Student: How does a nanobody grip a helical surface where acidic side chains lie among small hydrophobic ones? That is the problem posed by this CopG family ribbon-helix-helix protein from Halobacteria.

The target sequence is: MPTETVSERVHELAEHHDLDESVVIQQAVEAGVETLYRDMVVSRYLADEIAREEAVEQLGADVVNEVEIARDAVEDDVRWGLQA

The starting nanobody is: EVQLVESGGGVVQPGGSLRLSCAASGFTFSKYSMYWYRQAAGIERELIASISISGDTRYVDSVKGRFTISRDNSENTMYLQMNSLRAEDTGLYYCARLQYSGGKPLFIGGRPAHYWGQGTLVTVSS

Co-folded model of the target and the binder:
Amino acid sequence: MPTETVSERVHELAEHHDLDESVVIQQAVEAGVETLYRDMVVSRYLADEIAREEAVEQLGADVVNEVEIARDAVEDDVRWGLQA
Amino acid sequence: EVQLVESGGGVVQPGGSLRLSCAASGFTFSKYSMYWYRQAAGIERELIASISISGDTRYVDSVKGRFTISRDNSENTMYLQMNSLRAEDTGLYYCARLQYSGGKPLFIGGRPAHYWGQGTLVTVSS
């Protein structure tokens, strides 16, 4: 857990990278949105709301393979010990 | 608390072999699938092998035929036997166990979230 405020960290990042604070904030928002958007794509794929081809286009084949392995592992784990 | 401790890394010549171990504690080891990941400098961690609770194994193409994942539930330990090592196999090797939320894998940034060990370094050099 950070002991500094977000504002203090934005200032430090701006100085380190020689950027305006507004640019740092814009980059942070864009990165955060991308993270959340990718999680939404995974959720839609696992709910059969989008085809695998679309998931691969947005996430890449390696990531989709990793997602599928995790999905399959949960089904095995639930079967043997974590009944959902 | 979930704890994973990797060991067995070291320096080896190309074509050589190493056997990695992952000692697990803080959870019922036999009831979870387990994973090996690796991370080369400047690259994100990549999944290389998995083993299910029933013993089913999966590998990425770059290690298939050279690496063997196994588990010993009586010792709460997972292993990775690495043969025919290449320079591109150099990196930190992590064992991993999925995090669950509401009975489903937790995803962060489109990737499964894991509990991780600290990693063990494998260096393949001539």

Tutor: It has to cover nonpolar patches while leaving the acids with water or polar partners. All structures and outcomes here come from computation, not measurement. At the start, binder F107 lies against target V42, L46 and V67, the backbone of binder G109 and G110 hydrogen-bonds to target D39, and binder Y37 and R111 engage target E66.

Student: What does I108H in CDR3 do?

Tutor: Predicted binding is stronger, and the change is kept. Isoleucine only grazes target T35 and D39, whereas histidine settles against T35, perhaps suiting this polar spot better. Binder S54 also gains contact with target W80.

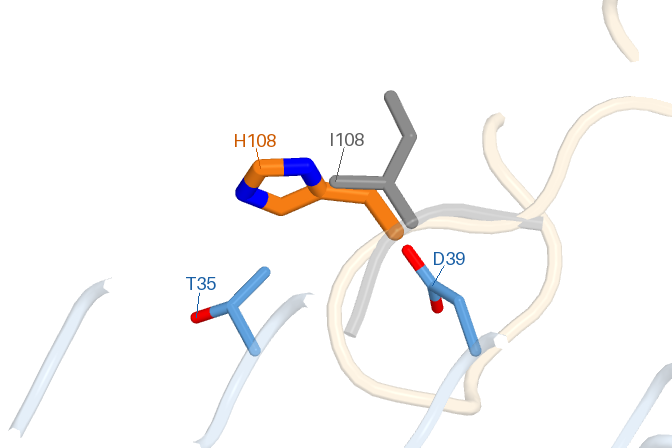
I108H is shown near target T35 and D39, with the old side chain gray, the new one orange and target residues blue. Only one of the repeated predictions is pictured each time, with dashes for its possible hydrogen bonds; the discussion ignores those that don't recur across predictions.

Student: And Y35H/I53L/R111D, with one change in each CDR?

Tutor: That is a large predicted loss, with no reliable placement of the binder. In the running best, Y35 meets target A73, I53 meets target D77 and W80, and R111 forms a salt bridge with target E66. An aspartate facing that glutamate could be repelled, but the three effects cannot be separated.

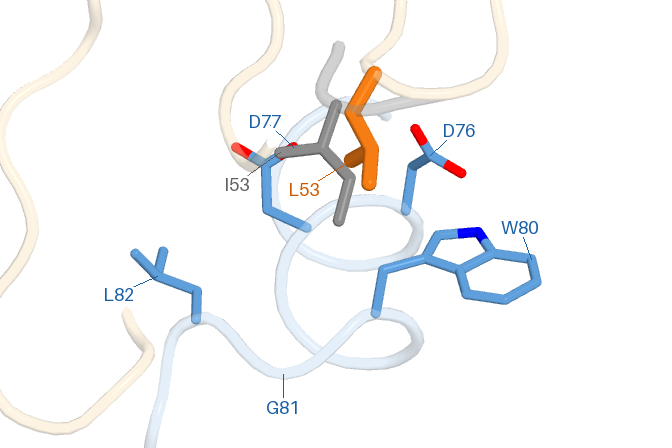
I53L is shown with target D76, D77, W80 and L82.

Student: What about L98W in CDR3?

Tutor: It is expected to enhance affinity and joins the running best. Leucine hardly reaches target V74, while the broad indole covers A70, R71 and V74, apparently filling space along the helix. Binder Y35 gains a hydrogen bond to the backbone of target A70, although some contacts with target D76, D77 and W80 go.

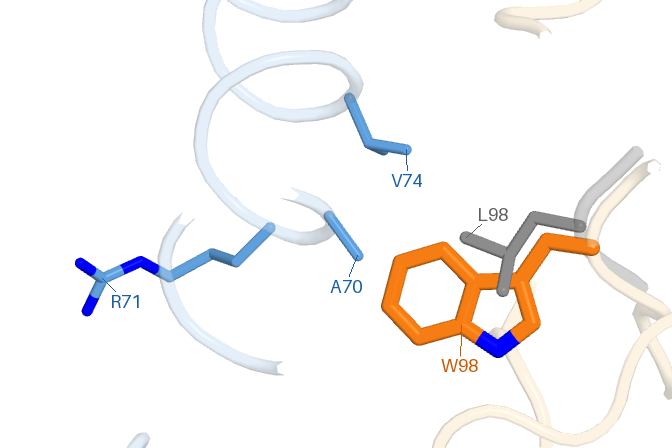
L98W appears beside target A70, R71 and V74.

Student: How does R58D in CDR2 fare?

Tutor: Predicted binding is much weaker, and no dependable complex emerges. The arginine rests against target D72, so reversing its charge plausibly brings repulsion, especially with binder D56 close in sequence.

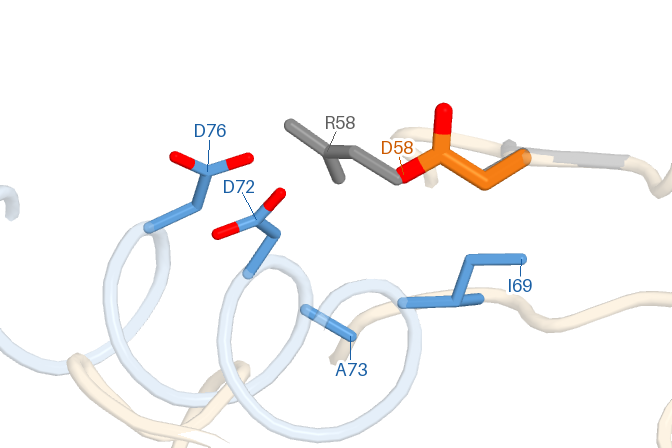
R58D is laid onto the earlier design's pose, near target I69, D72, A73 and D76.

Student: What happens with R58V/F107Y/H108P?

Tutor: It brings a large predicted loss, and the binding geometry is uncertain. Valine replaces the arginine at target D72, tyrosine brings a hydroxyl toward the target's hydrophobic patch, and proline constrains the loop beside target T35. Any of these could contribute.

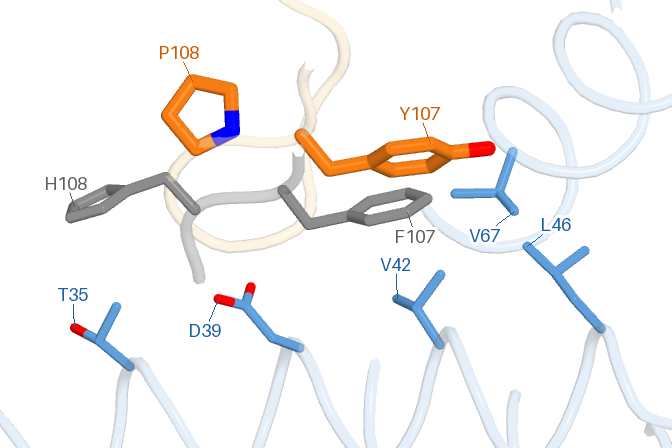
F107Y/H108P is shown with target T35, D39, V42, L46 and V67.

Student: And R111H alone?

Tutor: Predicted binding is about the same, so arginine stays. Its salt bridge to target E66 and packing against V63 and E66 give way to a histidine hydrogen bond with E66. A polar partner for that acid may be enough.

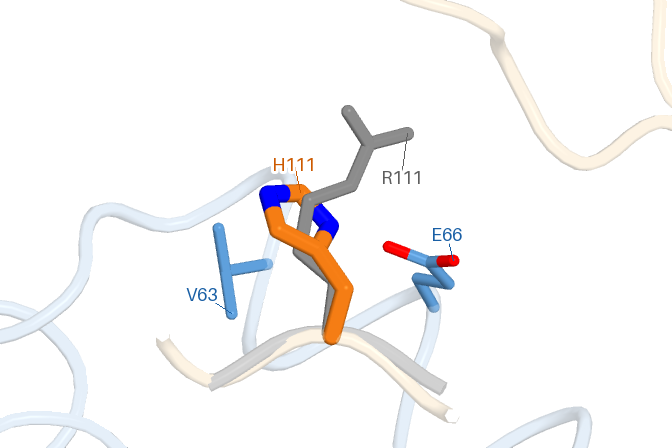
R111H appears with target V63 and E66.

Student: What does D56N/R58D/H114Y do?

Tutor: It gives a predicted gain, and all three changes are carried forward. In CDR2, position 58 shifts from target D72 to I69, while position 56 has no lasting contact before or after. In CDR3, Y114 newly brushes target E66 and A70, and R111 loses its packing against E66. These contacts do not explain the gain. Since R58D alone fares so poorly, its companions seem to compensate, possibly because D56N removes a negative charge.

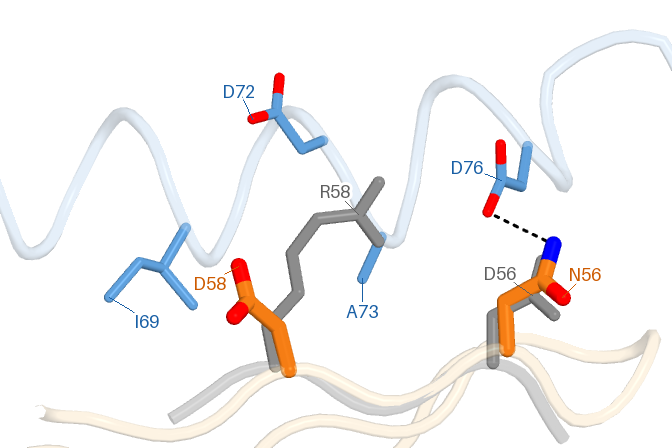
D56N/R58D is shown near target I69, D72, A73 and D76.

Student: How about I53L by itself?

Tutor: Expected affinity is essentially unchanged, and the running best stands. By now I53 has no persistent contact, and leucine only skims target D77.

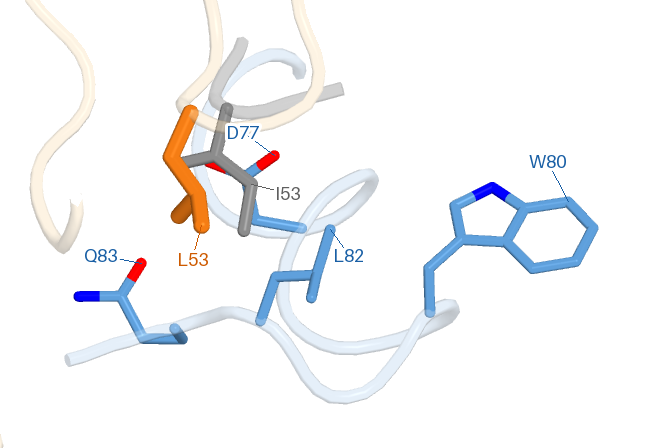
I53L appears with target D77, W80, L82 and Q83.

Student: And Y35S in CDR1?

Tutor: That is expected to reduce affinity sharply, and the binder cannot be placed with confidence. Tyrosine covers target A70 and A73 and hydrogen-bonds to the A70 backbone. Serine also has a hydroxyl, but is probably too short for either job.

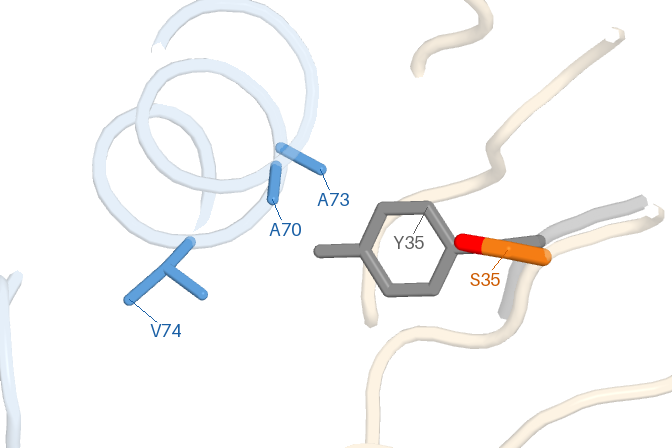
Y35S is shown beside target A70, A73 and V74.

Student: What comes of S101Y/F107Y/H108Y in CDR3?

Tutor: Predicted binding is weaker. Position 101 still has no stable contact. Y107 keeps phenylalanine's hydrophobic partners but loses target D39, while Y108 keeps target T35 and adds a backbone hydrogen bond to D39. Binder S33 stops packing against target A73. Burying the Y107 hydroxyl may be costly, though no design isolates it.

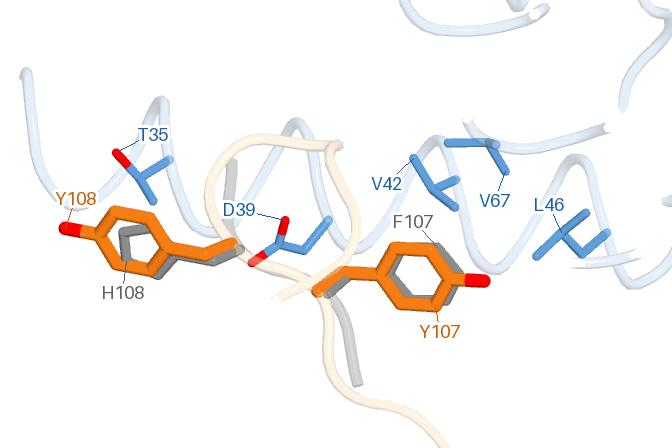
F107Y/H108Y appears with target T35, D39, V42, L46 and V67.

Student: Further along that loop, what about G109T/G110Q/R111V?

Tutor: The predicted loss is large, with no trustworthy arrangement of the pair. Both glycines hydrogen-bond through their backbone to target D39, and G109 also to target R38. Side chains there could crowd or reshape the loop, and valine cannot pair with target E66. Each change's share is unknown.

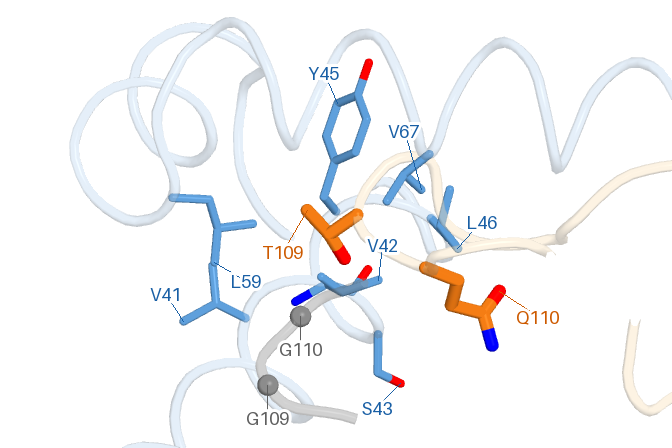
G109T/G110Q is laid onto the earlier design's pose, near target V42, Y45, L46 and V67.

Student: How does S30I/S52T/W98P, spanning the three CDRs, turn out?

Tutor: Predicted binding is far weaker. Proline loses tryptophan's contacts with target A70, R71 and V74, and binder S33 and Y35 lose their hydrogen bonds to that helix. Position 30 remains without a steady partner. T52 presses on target A73 and D76, where serine only grazes A73, but this and new contacts with target V74 and W80 evidently do not compensate.

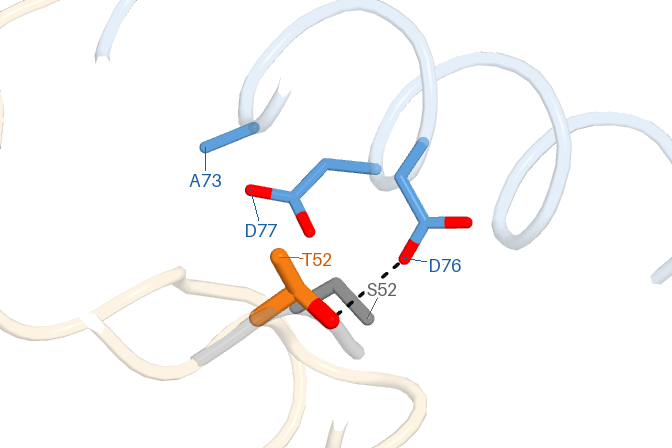
S52T is shown with target A73, D76 and D77.

Student: And W98P alone?

Tutor: It is enough for a large predicted loss. The indole's packing disappears again, as does the hydrogen bond from binder S33 to target A73. Proline may also distort the base of CDR3.

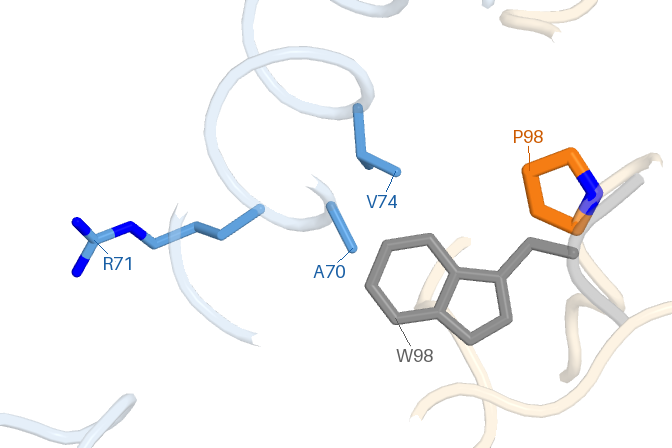
W98P appears beside target A70, R71 and V74.

Student: What about going back to leucine with W98L?

Tutor: That is expected to reduce affinity, though less than proline. Leucine makes only glancing contact with target V74, and binder F107 loses target D39, while binder Y32 and Y100 pick up target R79. The three residues tried at position 98 suggest that covering the helix matters.

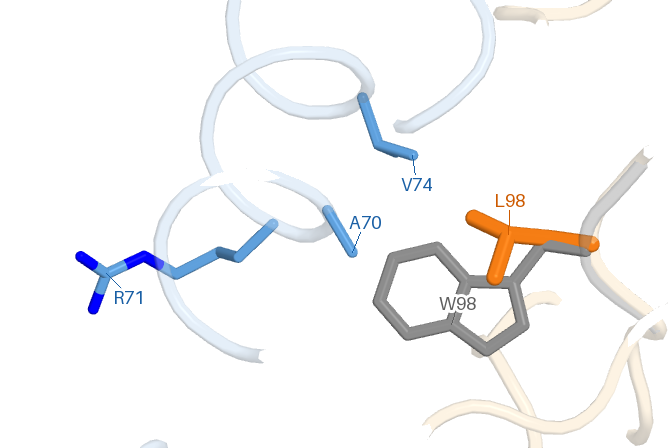
W98L is shown with target A70, R71 and V74.

Student: Does N56R in CDR2 matter?

Tutor: Predicted binding stays level, so asparagine remains. Arginine reaches the backbone of target D72 with a hydrogen bond that asparagine lacks, but the cost of ordering a flexible side chain may offset it.

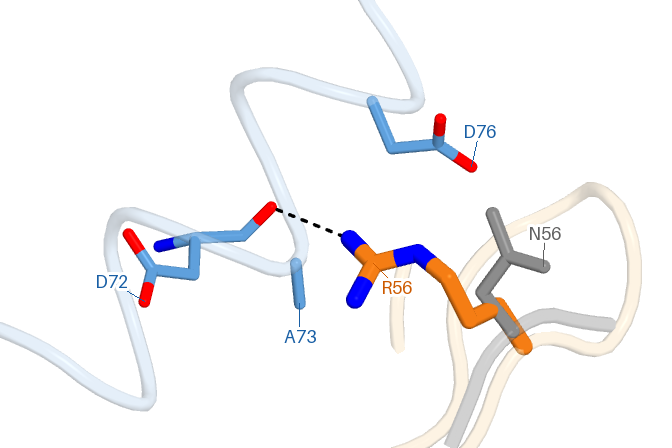
N56R appears near target D72, A73 and D76.

Student: And G102T in CDR3?

Tutor: Expected affinity falls steeply, and the modelled complex becomes unreliable. Glycine only brushes target Q83, so contacts do not explain this. The loop may need a backbone shape that glycine adopts easily and branched threonine resists.

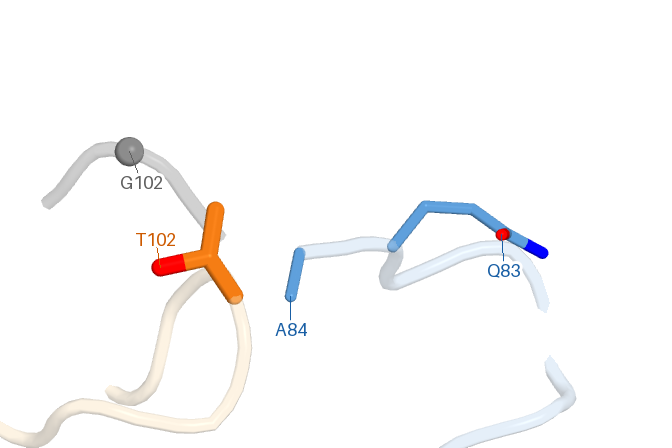
G102T is laid onto the earlier design's pose, beside target Q83 and A84.

Student: What does S33M/S50L/N56K do?

Tutor: Predicted binding is much weaker, with no convincing docked structure. S33 in CDR1 sits against target A73 and hydrogen-bonds to its backbone. In CDR2, S50 lightly touches target I69 and A73. Since position 56 tolerates arginine, crowding at the serine positions seems a likelier cause than lysine, though none is isolated.

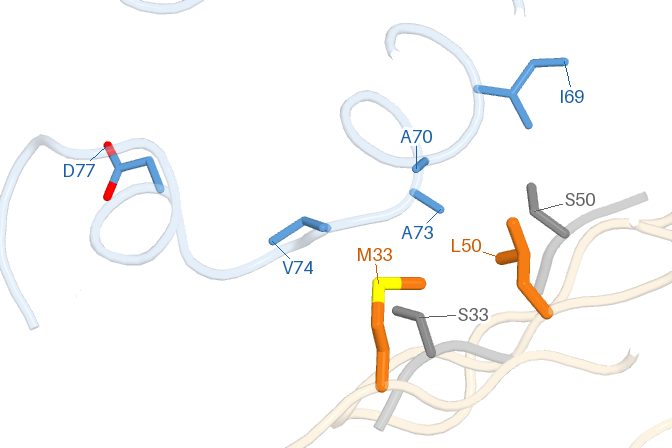
S33M/S50L is shown with target I69, A70, A73, V74 and D77.

Student: Which design is best overall?

Tutor: The one carrying D56N/R58D/L98W/I108H/H114Y. Its predicted binding is far stronger than the starting design's, and its interface is modelled with moderate confidence.

Its sequence is: EVQLVESGGGVVQPGGSLRLSCAASGFTFSKYSMYWYRQAAGIERELIASISISGNTDYVDSVKGRFTISRDNSENTMYLQMNSLRAEDTGLYYCARWQYSGGKPLFHGGRPAYYWGQGTLVTVSS

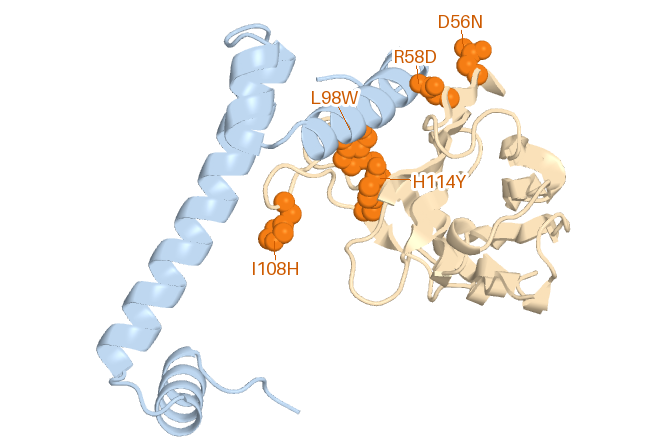
The whole final complex shows the target in pale blue and the binder in pale orange, with side chains that differ from the start as orange spheres.

Student: So what does this target want from a binder?

Tutor: The predictions favor aromatic cover for its helices: binder W98 over target A70, R71 and V74, binder Y35 over target A70 and A73, and probably binder F107 on target V42, L46 and V67. Histidine at binder position 108 is preferred to isoleucine beside target T35. The target's acids take polar partners, with D39 meeting the backbone of binder G109 and G110, and E66 meeting binder Y37 and an arginine or histidine at 111.

They also favor keeping glycine at binder position 102 and, less certainly, small residues at 33, 50, 109 and 110. They argue against shrinking 35 or 98, putting proline at 98, or making 58 acidic without compensating changes.